# Mutations in a minibinder against an RHS repeat-associated core domain

An arginine on one of the target's helices stands out in this site, meeting both acidic and aromatic side chains of the starting binder. The target is an RHS repeat-associated core domain protein from Pseudomonadota, and the binder is a 73-residue helical miniprotein. Every structure and binding effect described here comes from computation rather than measurement.

Target sequence: MQNQYADCETGLHYNFFRYYEPDAGRFVNQDPIGLLGGENLYAFGLNTKAWMDPLGLASKATAKMQPYRFSDVSVKGPHADIFVGNKKVTEALLTLDDKGELVWKRFGDMKSATSKELKAADKLISELKDNSQIMSSAKDQLKKALTDFEGDLNDPKSSTRRKDIAKRGIKKFRKMLGKC

Starting binder sequence: SLIEEILNEQREKAKNAKTAKEALDVLIEFYSIAFNIKQYIEEEEPPSEETKEILELIQDVEFEIEDEFEARQ

Here is the predicted structure of the unmutated complex.
Amino acid sequence: MQNQYADCETGLHYNFFRYYEPDAGRFVNQDPIGLLGGENLYAFGLNTKAWMDPLGLASKATAKMQPYRFSDVSVKGPHADIFVGNKKVTEALLTLDDKGELVWKRFGDMKSATSKELKAADKLISELKDNSQIMSSAKDQLKKALTDFEGDLNDPKSSTRRKDIAKRGIKKFRKMLGKC
Amino acid sequence: SLIEEILNEQREKAKNAKTAKEALDVLIEFYSIAFNIKQYIEEEEPPSEETKEILELIQDVEFEIEDEFEARQ
């Protein structure tokens, strides 16, 4: 962790600090309101949903499961990219909540994401547990990860650290899979 | 280093969490922080020894935060 980041381009260092500070600076710099064409409110006002969501962002949100990579899934679990239109705005992680139940949580907001886009993403994320294609993919990734953890645990060349990571992963991912 | 300072702040937030829910919120925030750190270092192929050490440190802190979460359940 030495001077590499101190010697990086100023833009890299600046971007890292802005993203690390999750306060108002990250969220208030995004203003989709300037894109609202309020001129023809009567056409939109005839539909209450269109009035409450004039950009239609809720209907444009989609999720795409990331491909399985053990180095990724083993650390935090299965996760998906969240798009509003063609724009990736954040990610969602499948994990266990404080009651031991499956939940999808937003993480990894893109710097370009607006607050309205993130609200649309949150609505989609709240629905992911009912999306059979997403849940089937997540379940398959949990099974693949369990196979890979078992491989690490049973490999005589695995370090003590690698075996400990596998034991933790097996415990967590078996619990998650049982809740699918 | 800056990365170590950021990671130590998250360790302390987790230790100071009063409930499992608070500890879970710290863990999810940590996943966001780790995502950003990895975006800036994972472009190396193959990763340098310094990059490998950073990735291991991130994972160690993640496990520490998970332990704080589990302790409150």

That arginine is Arg168. The binder's third helix runs past it and the target's Arg161, the second helix covers the target's Leu93, Lys105 and Phe107, and the first lies near its Phe16 and Phe17. All mutations are in the binder. Each mutant is made from, and compared with, the best design so far, called the working design.

## 1. Aspartate 67 to glutamate

Changing aspartate 67 to glutamate, in the third helix, is expected to reduce affinity. The longer acid keeps the salt bridge to the target's Arg168, but the binder's Glu66 loses its own bridge to that arginine, and its Gln59 loses a hydrogen bond to the target's Arg161. The extra length may disturb the neighboring polar contacts.

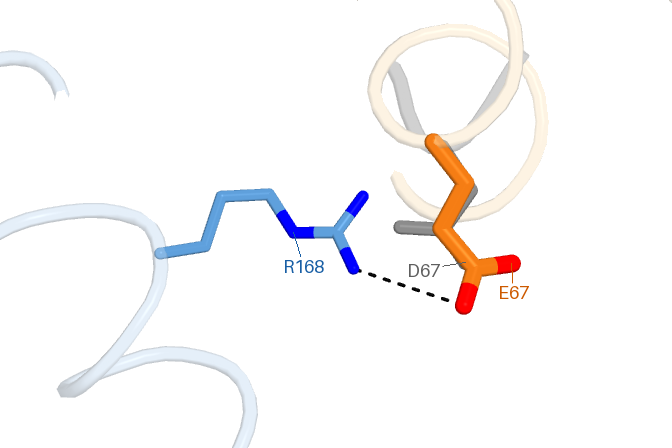
Aspartate 67 to glutamate beside the target's Arg168, with the old side chain in gray, the new one in orange and target residues in blue. Only one of the repeated predictions is pictured each time, with dashes for its possible hydrogen bonds; the discussion ignores those that don't recur across predictions.

## 2. Leucine 24 to phenylalanine

Mutating leucine 24 to phenylalanine, in the second helix, is predicted to strengthen binding greatly. Leucine touches only the target's Asp97, whereas the ring also reaches Thr95, Leu96 and Lys105, probably covering this strand surface more fully. The binder's Ser32 also moves its hydrogen bond from the backbone of the target's Gly108 to that of Phe107. This mutant becomes the working design.

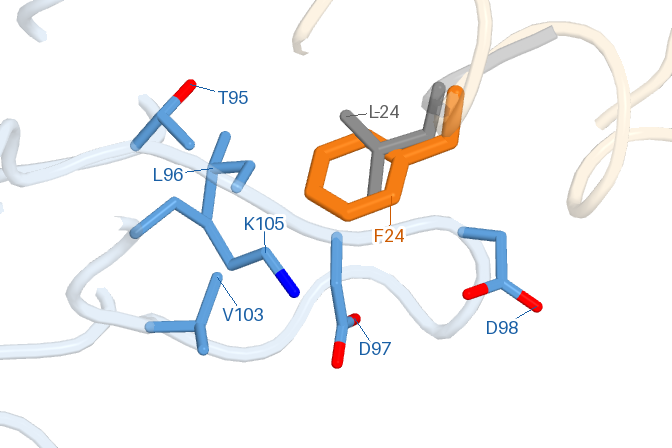
Leucine 24 to phenylalanine among the target's Thr95, Leu96, Asp97 and Lys105.

## 3. Glutamate 62 to tryptophan

For glutamate 62 to tryptophan, in the third helix, the predicted effect is strongly negative. Glutamate only grazes the target's Val75 and Lys76. The indole rests against Val75, but the binder's Tyr31 and Ser32 no longer nestle against the target's Lys76 and Phe107, respectively, suggesting that it is too bulky here.

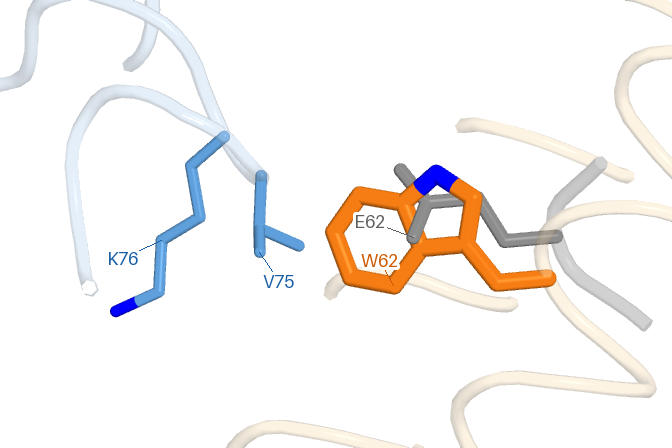
Glutamate 62 to tryptophan near the target's Val75 and Lys76.

## 4. Lysine 38 to glutamate

Switching lysine 38 to glutamate, in the second helix, leaves predicted affinity about the same. It removes a positive charge near the target's Lys76, but the glutamate hardly reaches that lysine and forms no salt bridge. The charges may be too exposed to matter, and Lys38 stays.

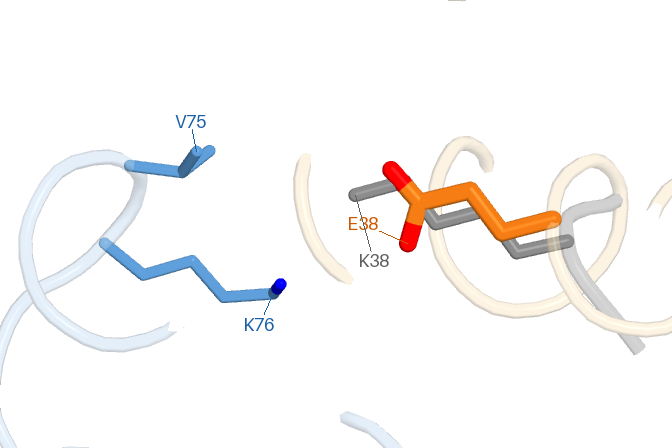
Lysine 38 to glutamate near the target's Val75 and Lys76.

## 5. Isoleucine 33 to valine

Shortening isoleucine 33 to valine has a neutral predicted effect. This second-helix position touches the target's Tyr20 in the starting model, but makes no lasting contact in either the working design or the mutant. The mutation is not adopted here.

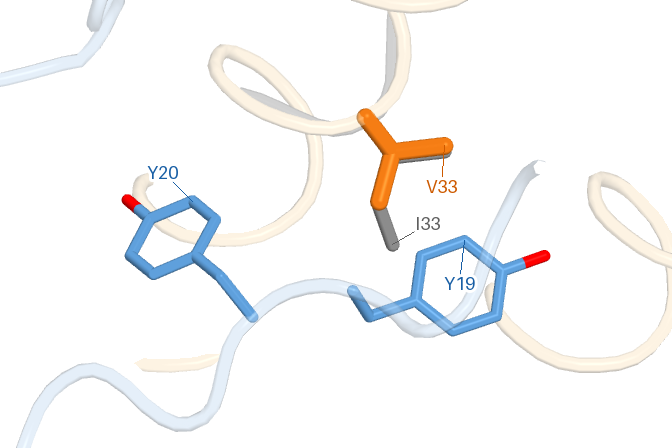
Isoleucine 33 to valine with the target's Tyr19 and Tyr20.

## 6. Glutamate 29 to aspartate and glutamate 66 to valine

Together, glutamate 29 to aspartate and glutamate 66 to valine are predicted to weaken binding. Asp29, in the second helix, gains contact with the target's Arg26. In the third helix, Val66 leans on the target's Arg168 but cannot replace the salt bridges to it and Lys172, and the binder repositions. Losing that charge is a plausible cause, though neither mutation is tested alone.

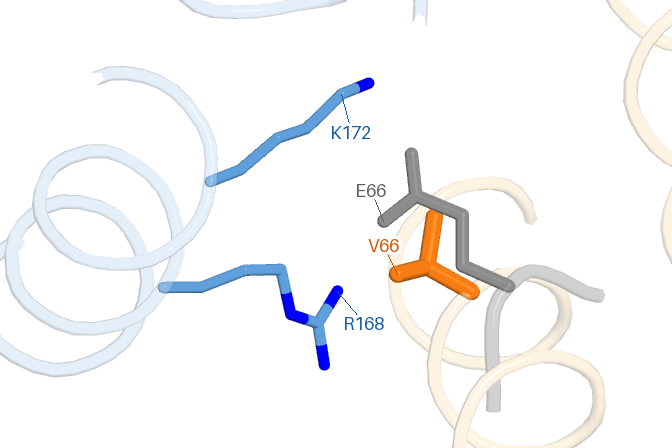
Glutamate 66 to valine beside the target's Arg168 and Lys172.

## 7. Aspartate 67 to threonine

Little change in affinity is expected from aspartate 67 to threonine. A hydrogen bond replaces the salt bridge to the target's Arg168, and the binder's Tyr31 gains a hydrogen bond to the backbone of the target's Val75. A short polar side chain apparently suffices even without a charge. Asp67 is retained.

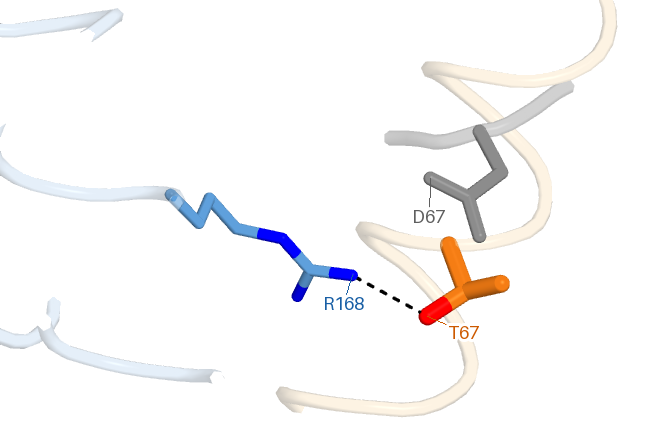
Aspartate 67 to threonine beside the target's Arg168.

## 8. Glutamate 56 to tyrosine and phenylalanine 69 to leucine

The predicted effect of glutamate 56 to tyrosine with phenylalanine 69 to leucine, both in the third helix, is negative. Tyr56 still touches the target's Arg161, but the backbone hydrogen bond between them is gone. Leu69 keeps contact with the target's Asp98 and loses Asp97. The binder also settles differently, and either mutation could be responsible.

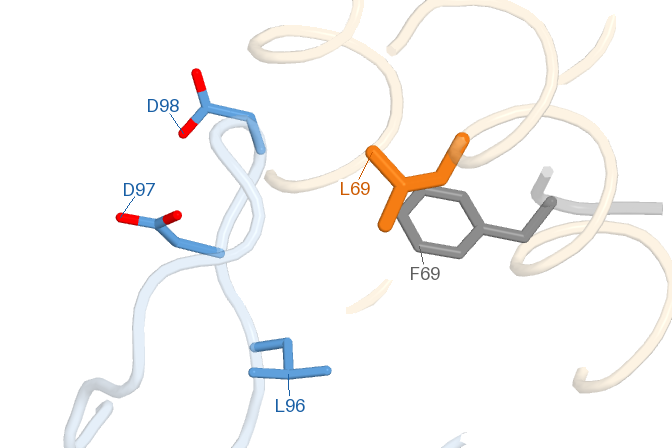
Phenylalanine 69 to leucine near the target's Leu96, Asp97 and Asp98.

## 9. Phenylalanine 24 to tryptophan and aspartate 67 to asparagine

Combining phenylalanine 24 to tryptophan with aspartate 67 to asparagine is expected to reduce affinity sharply. Trp24 hydrogen-bonds to the backbone of the target's Leu96 and reaches Asp98, but leaves Thr95 as the binder moves. Asn67 trades the salt bridge to the target's Arg168 for a hydrogen bond. Since threonine makes that trade without cost, the larger ring is the likelier cause, although it is not isolated.

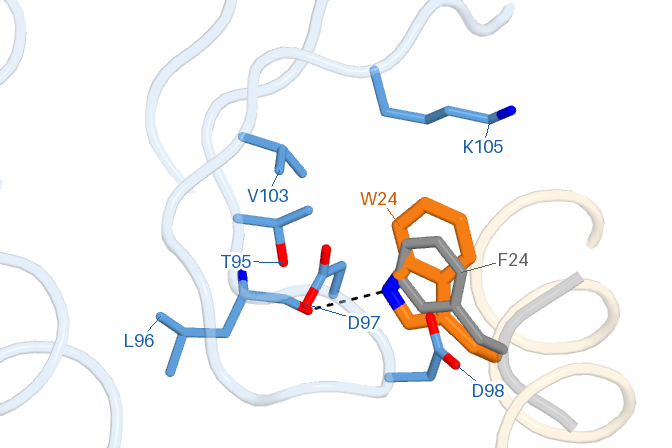
Phenylalanine 24 to tryptophan among the target's Thr95, Leu96, Asp97, Asp98 and Lys105.

## 10. Isoleucine 33 to valine and glutamate 62 to glutamine

Pairing isoleucine 33 to valine with glutamate 62 to glutamine is expected to enhance affinity. Val33 again has no stable target contact, while Gln62 forms a hydrogen bond to the backbone of the target's Val75, which glutamate only brushed. An amide can donate to a backbone carbonyl, as a carboxylate cannot. Because the valine alone is neutral, the gain probably comes from glutamine. Both mutations enter the working design.

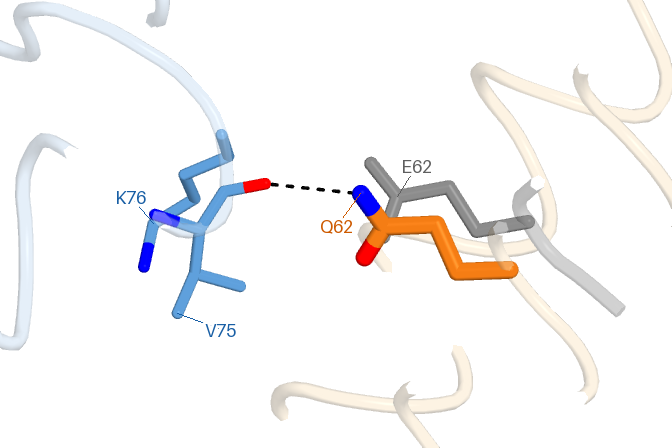
Glutamate 62 to glutamine near the target's Val75 and Lys76.

## 11. Aspartate 60 to glycine and glutamate 66 to glutamine

A large loss of affinity is predicted for aspartate 60 to glycine with glutamate 66 to glutamine. These third-helix mutations remove salt bridges to the target's Arg161 and Arg168, respectively. Gln66 hydrogen-bonds to the target's Lys172 instead, and the binder is displaced. The missing charges may explain the result, as may glycine's tendency to destabilize helices.

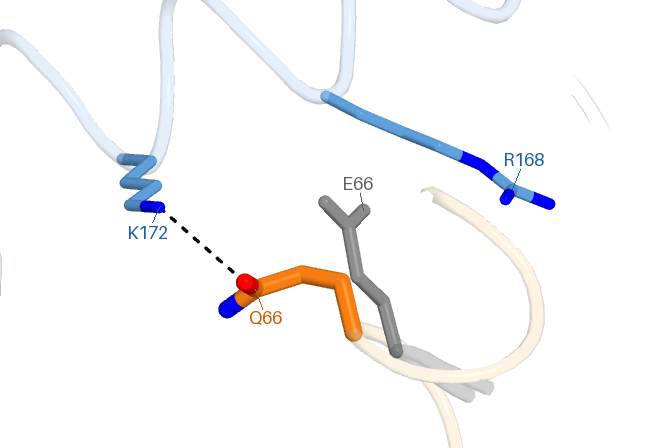
Glutamate 66 to glutamine beside the target's Arg168 and Lys172.

## 12. Glutamine 59 to glutamate

Predicted binding is essentially unchanged by glutamine 59 to glutamate. In the third helix, a hydrogen bond to the target's Arg161 becomes a salt bridge, and contact moves from the target's Ile165 to Val75. As the binder adjusts, its Phe63 loses a backbone hydrogen bond to the target's Arg168, so gains and losses may cancel. Gln59 stays.

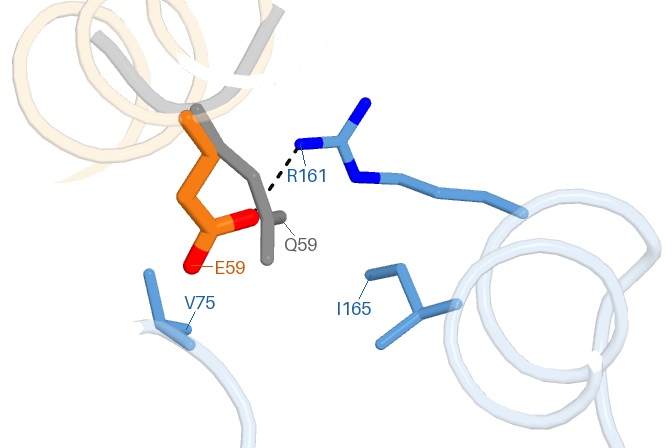
Glutamine 59 to glutamate among the target's Val75, Arg161 and Ile165.

## 13. Asparagine 36 to serine and lysine 38 to glutamate

Asparagine 36 to serine plus lysine 38 to glutamate, both in the second helix, has no appreciable predicted effect. Serine gives up asparagine's contact with the target's Phe16, and glutamate again only skims the target's Lys76. Although the binder's placement changes, neither position seems to contribute much, and the pair is set aside.

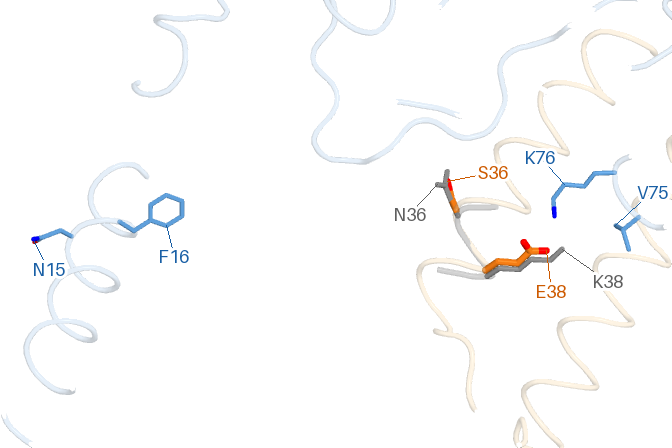
Asparagine 36 to serine and lysine 38 to glutamate with the target's Asn15, Phe16, Val75 and Lys76.

## 14. Phenylalanine 35 to leucine and tyrosine 40 to isoleucine

Weaker binding is predicted for phenylalanine 35 to leucine with tyrosine 40 to isoleucine, in the second helix. Phe35 lies against the target's Phe107 and Gly108, which leucine scarcely reaches. Ile40 loses tyrosine's faint contact with the target's Phe16 and Lys111, and the binder reorients. Phe35 has more contact to lose, but the two effects cannot be separated.

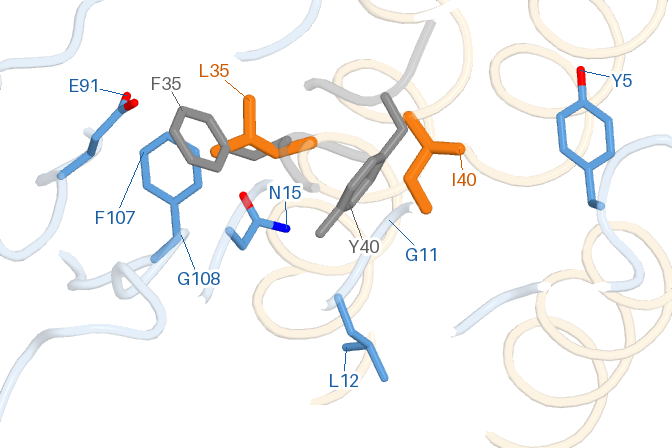
Phenylalanine 35 to leucine and tyrosine 40 to isoleucine, with target residues including Leu12, Glu91, Phe107 and Gly108.

## 15. Phenylalanine 69 to lysine

Mutating phenylalanine 69 to lysine has a negative predicted effect. The ring sits against the target's Asp98. Lysine keeps that contact and adds hydrogen bonds to the backbone of Leu96 and Asp97, but forms no salt bridge. The binder moves, separating its Phe24 from the target's Leu96 and its Phe35 from Phe107, which may outweigh the new bonds.

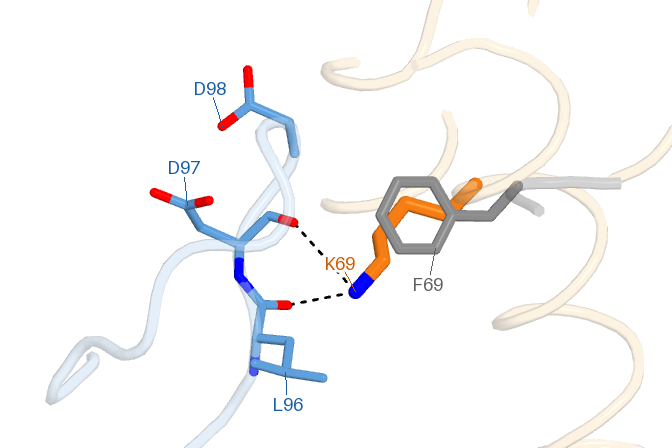
Phenylalanine 69 to lysine near the target's Leu96, Asp97 and Asp98.

## 16. Asparagine 36 to serine

On its own, asparagine 36 to serine is expected to leave affinity much as it is. The side chain exchanges contact with the target's Phe16 for contact with Phe27, suggesting a tolerant position. Asn36 remains.

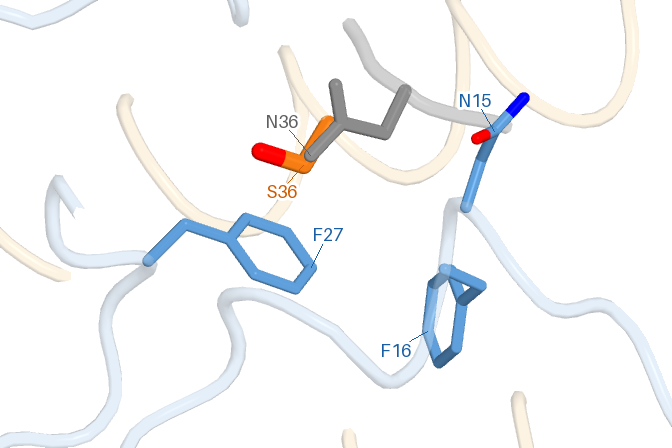
Asparagine 36 to serine near the target's Asn15, Phe16 and Phe27.

## 17. Threonine 51 to valine

For threonine 51 to valine, in the third helix, the predicted effect is negligible. The side chains are similar in shape and neither makes steady contact with the target, so the working design is unchanged.

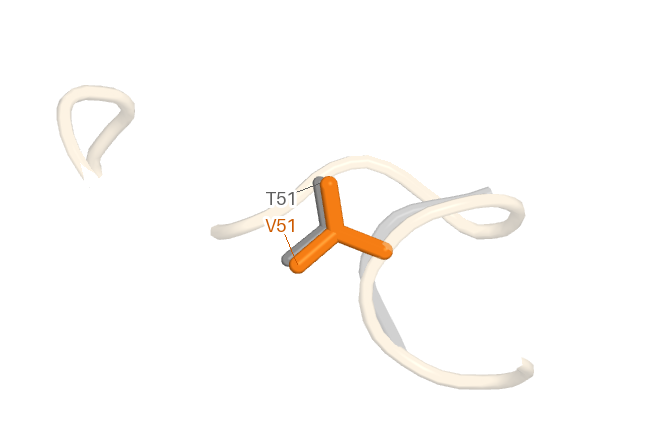
Threonine 51 to valine, with no target residue close enough to be drawn.

## The final design and what the target favors

The best design is mutant 10, carrying leucine 24 to phenylalanine, isoleucine 33 to valine and glutamate 62 to glutamine. Its interface is modelled with confidence, and it is predicted to bind far better than the starting design.

Final binder sequence: SLIEEILNEQREKAKNAKTAKEAFDVLIEFYSVAFNIKQYIEEEEPPSEETKEILELIQDVQFEIEDEFEARQ

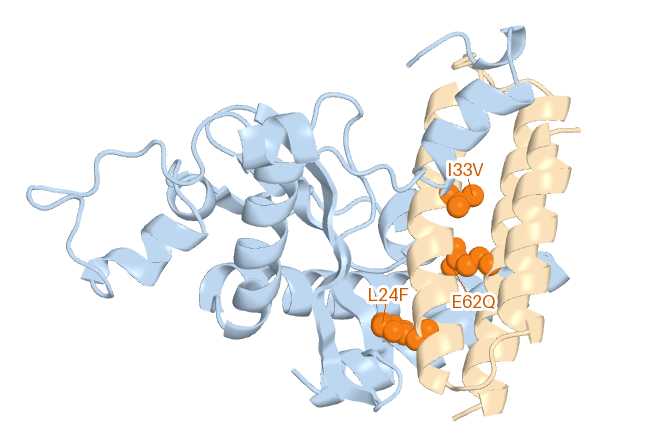
The final complex, with the target in pale blue, the binder in pale orange and the side chains that differ from the start as orange spheres.

The predictions favor aromatic rings over the target's strands and adjoining loops. The clearest case is phenylalanine at binder position 24, against the target's Thr95 to Asp97 and Lys105. The binder's Tyr31 and Phe35 cover the target's Phe107, and its Phe69 meets the target's Asp98.

Along the third helix, the predictions favor glutamine at position 62, bonded to the backbone of the target's Val75, and a short polar residue at 67. Acids at 60 and 66 appear worth keeping for the target's Arg161 and Arg168, though they are only changed in double mutants. The binder's Phe63 supplies nonpolar contact with the target's Ile165 and Arg168.

Binder positions 33, 36, 38, 51 and 59 tolerate the substitutions tried. The predictions argue against tryptophan at 62 and probably at 24, glutamate at 67 and lysine at 69, where new local contacts come with losses elsewhere in the interface.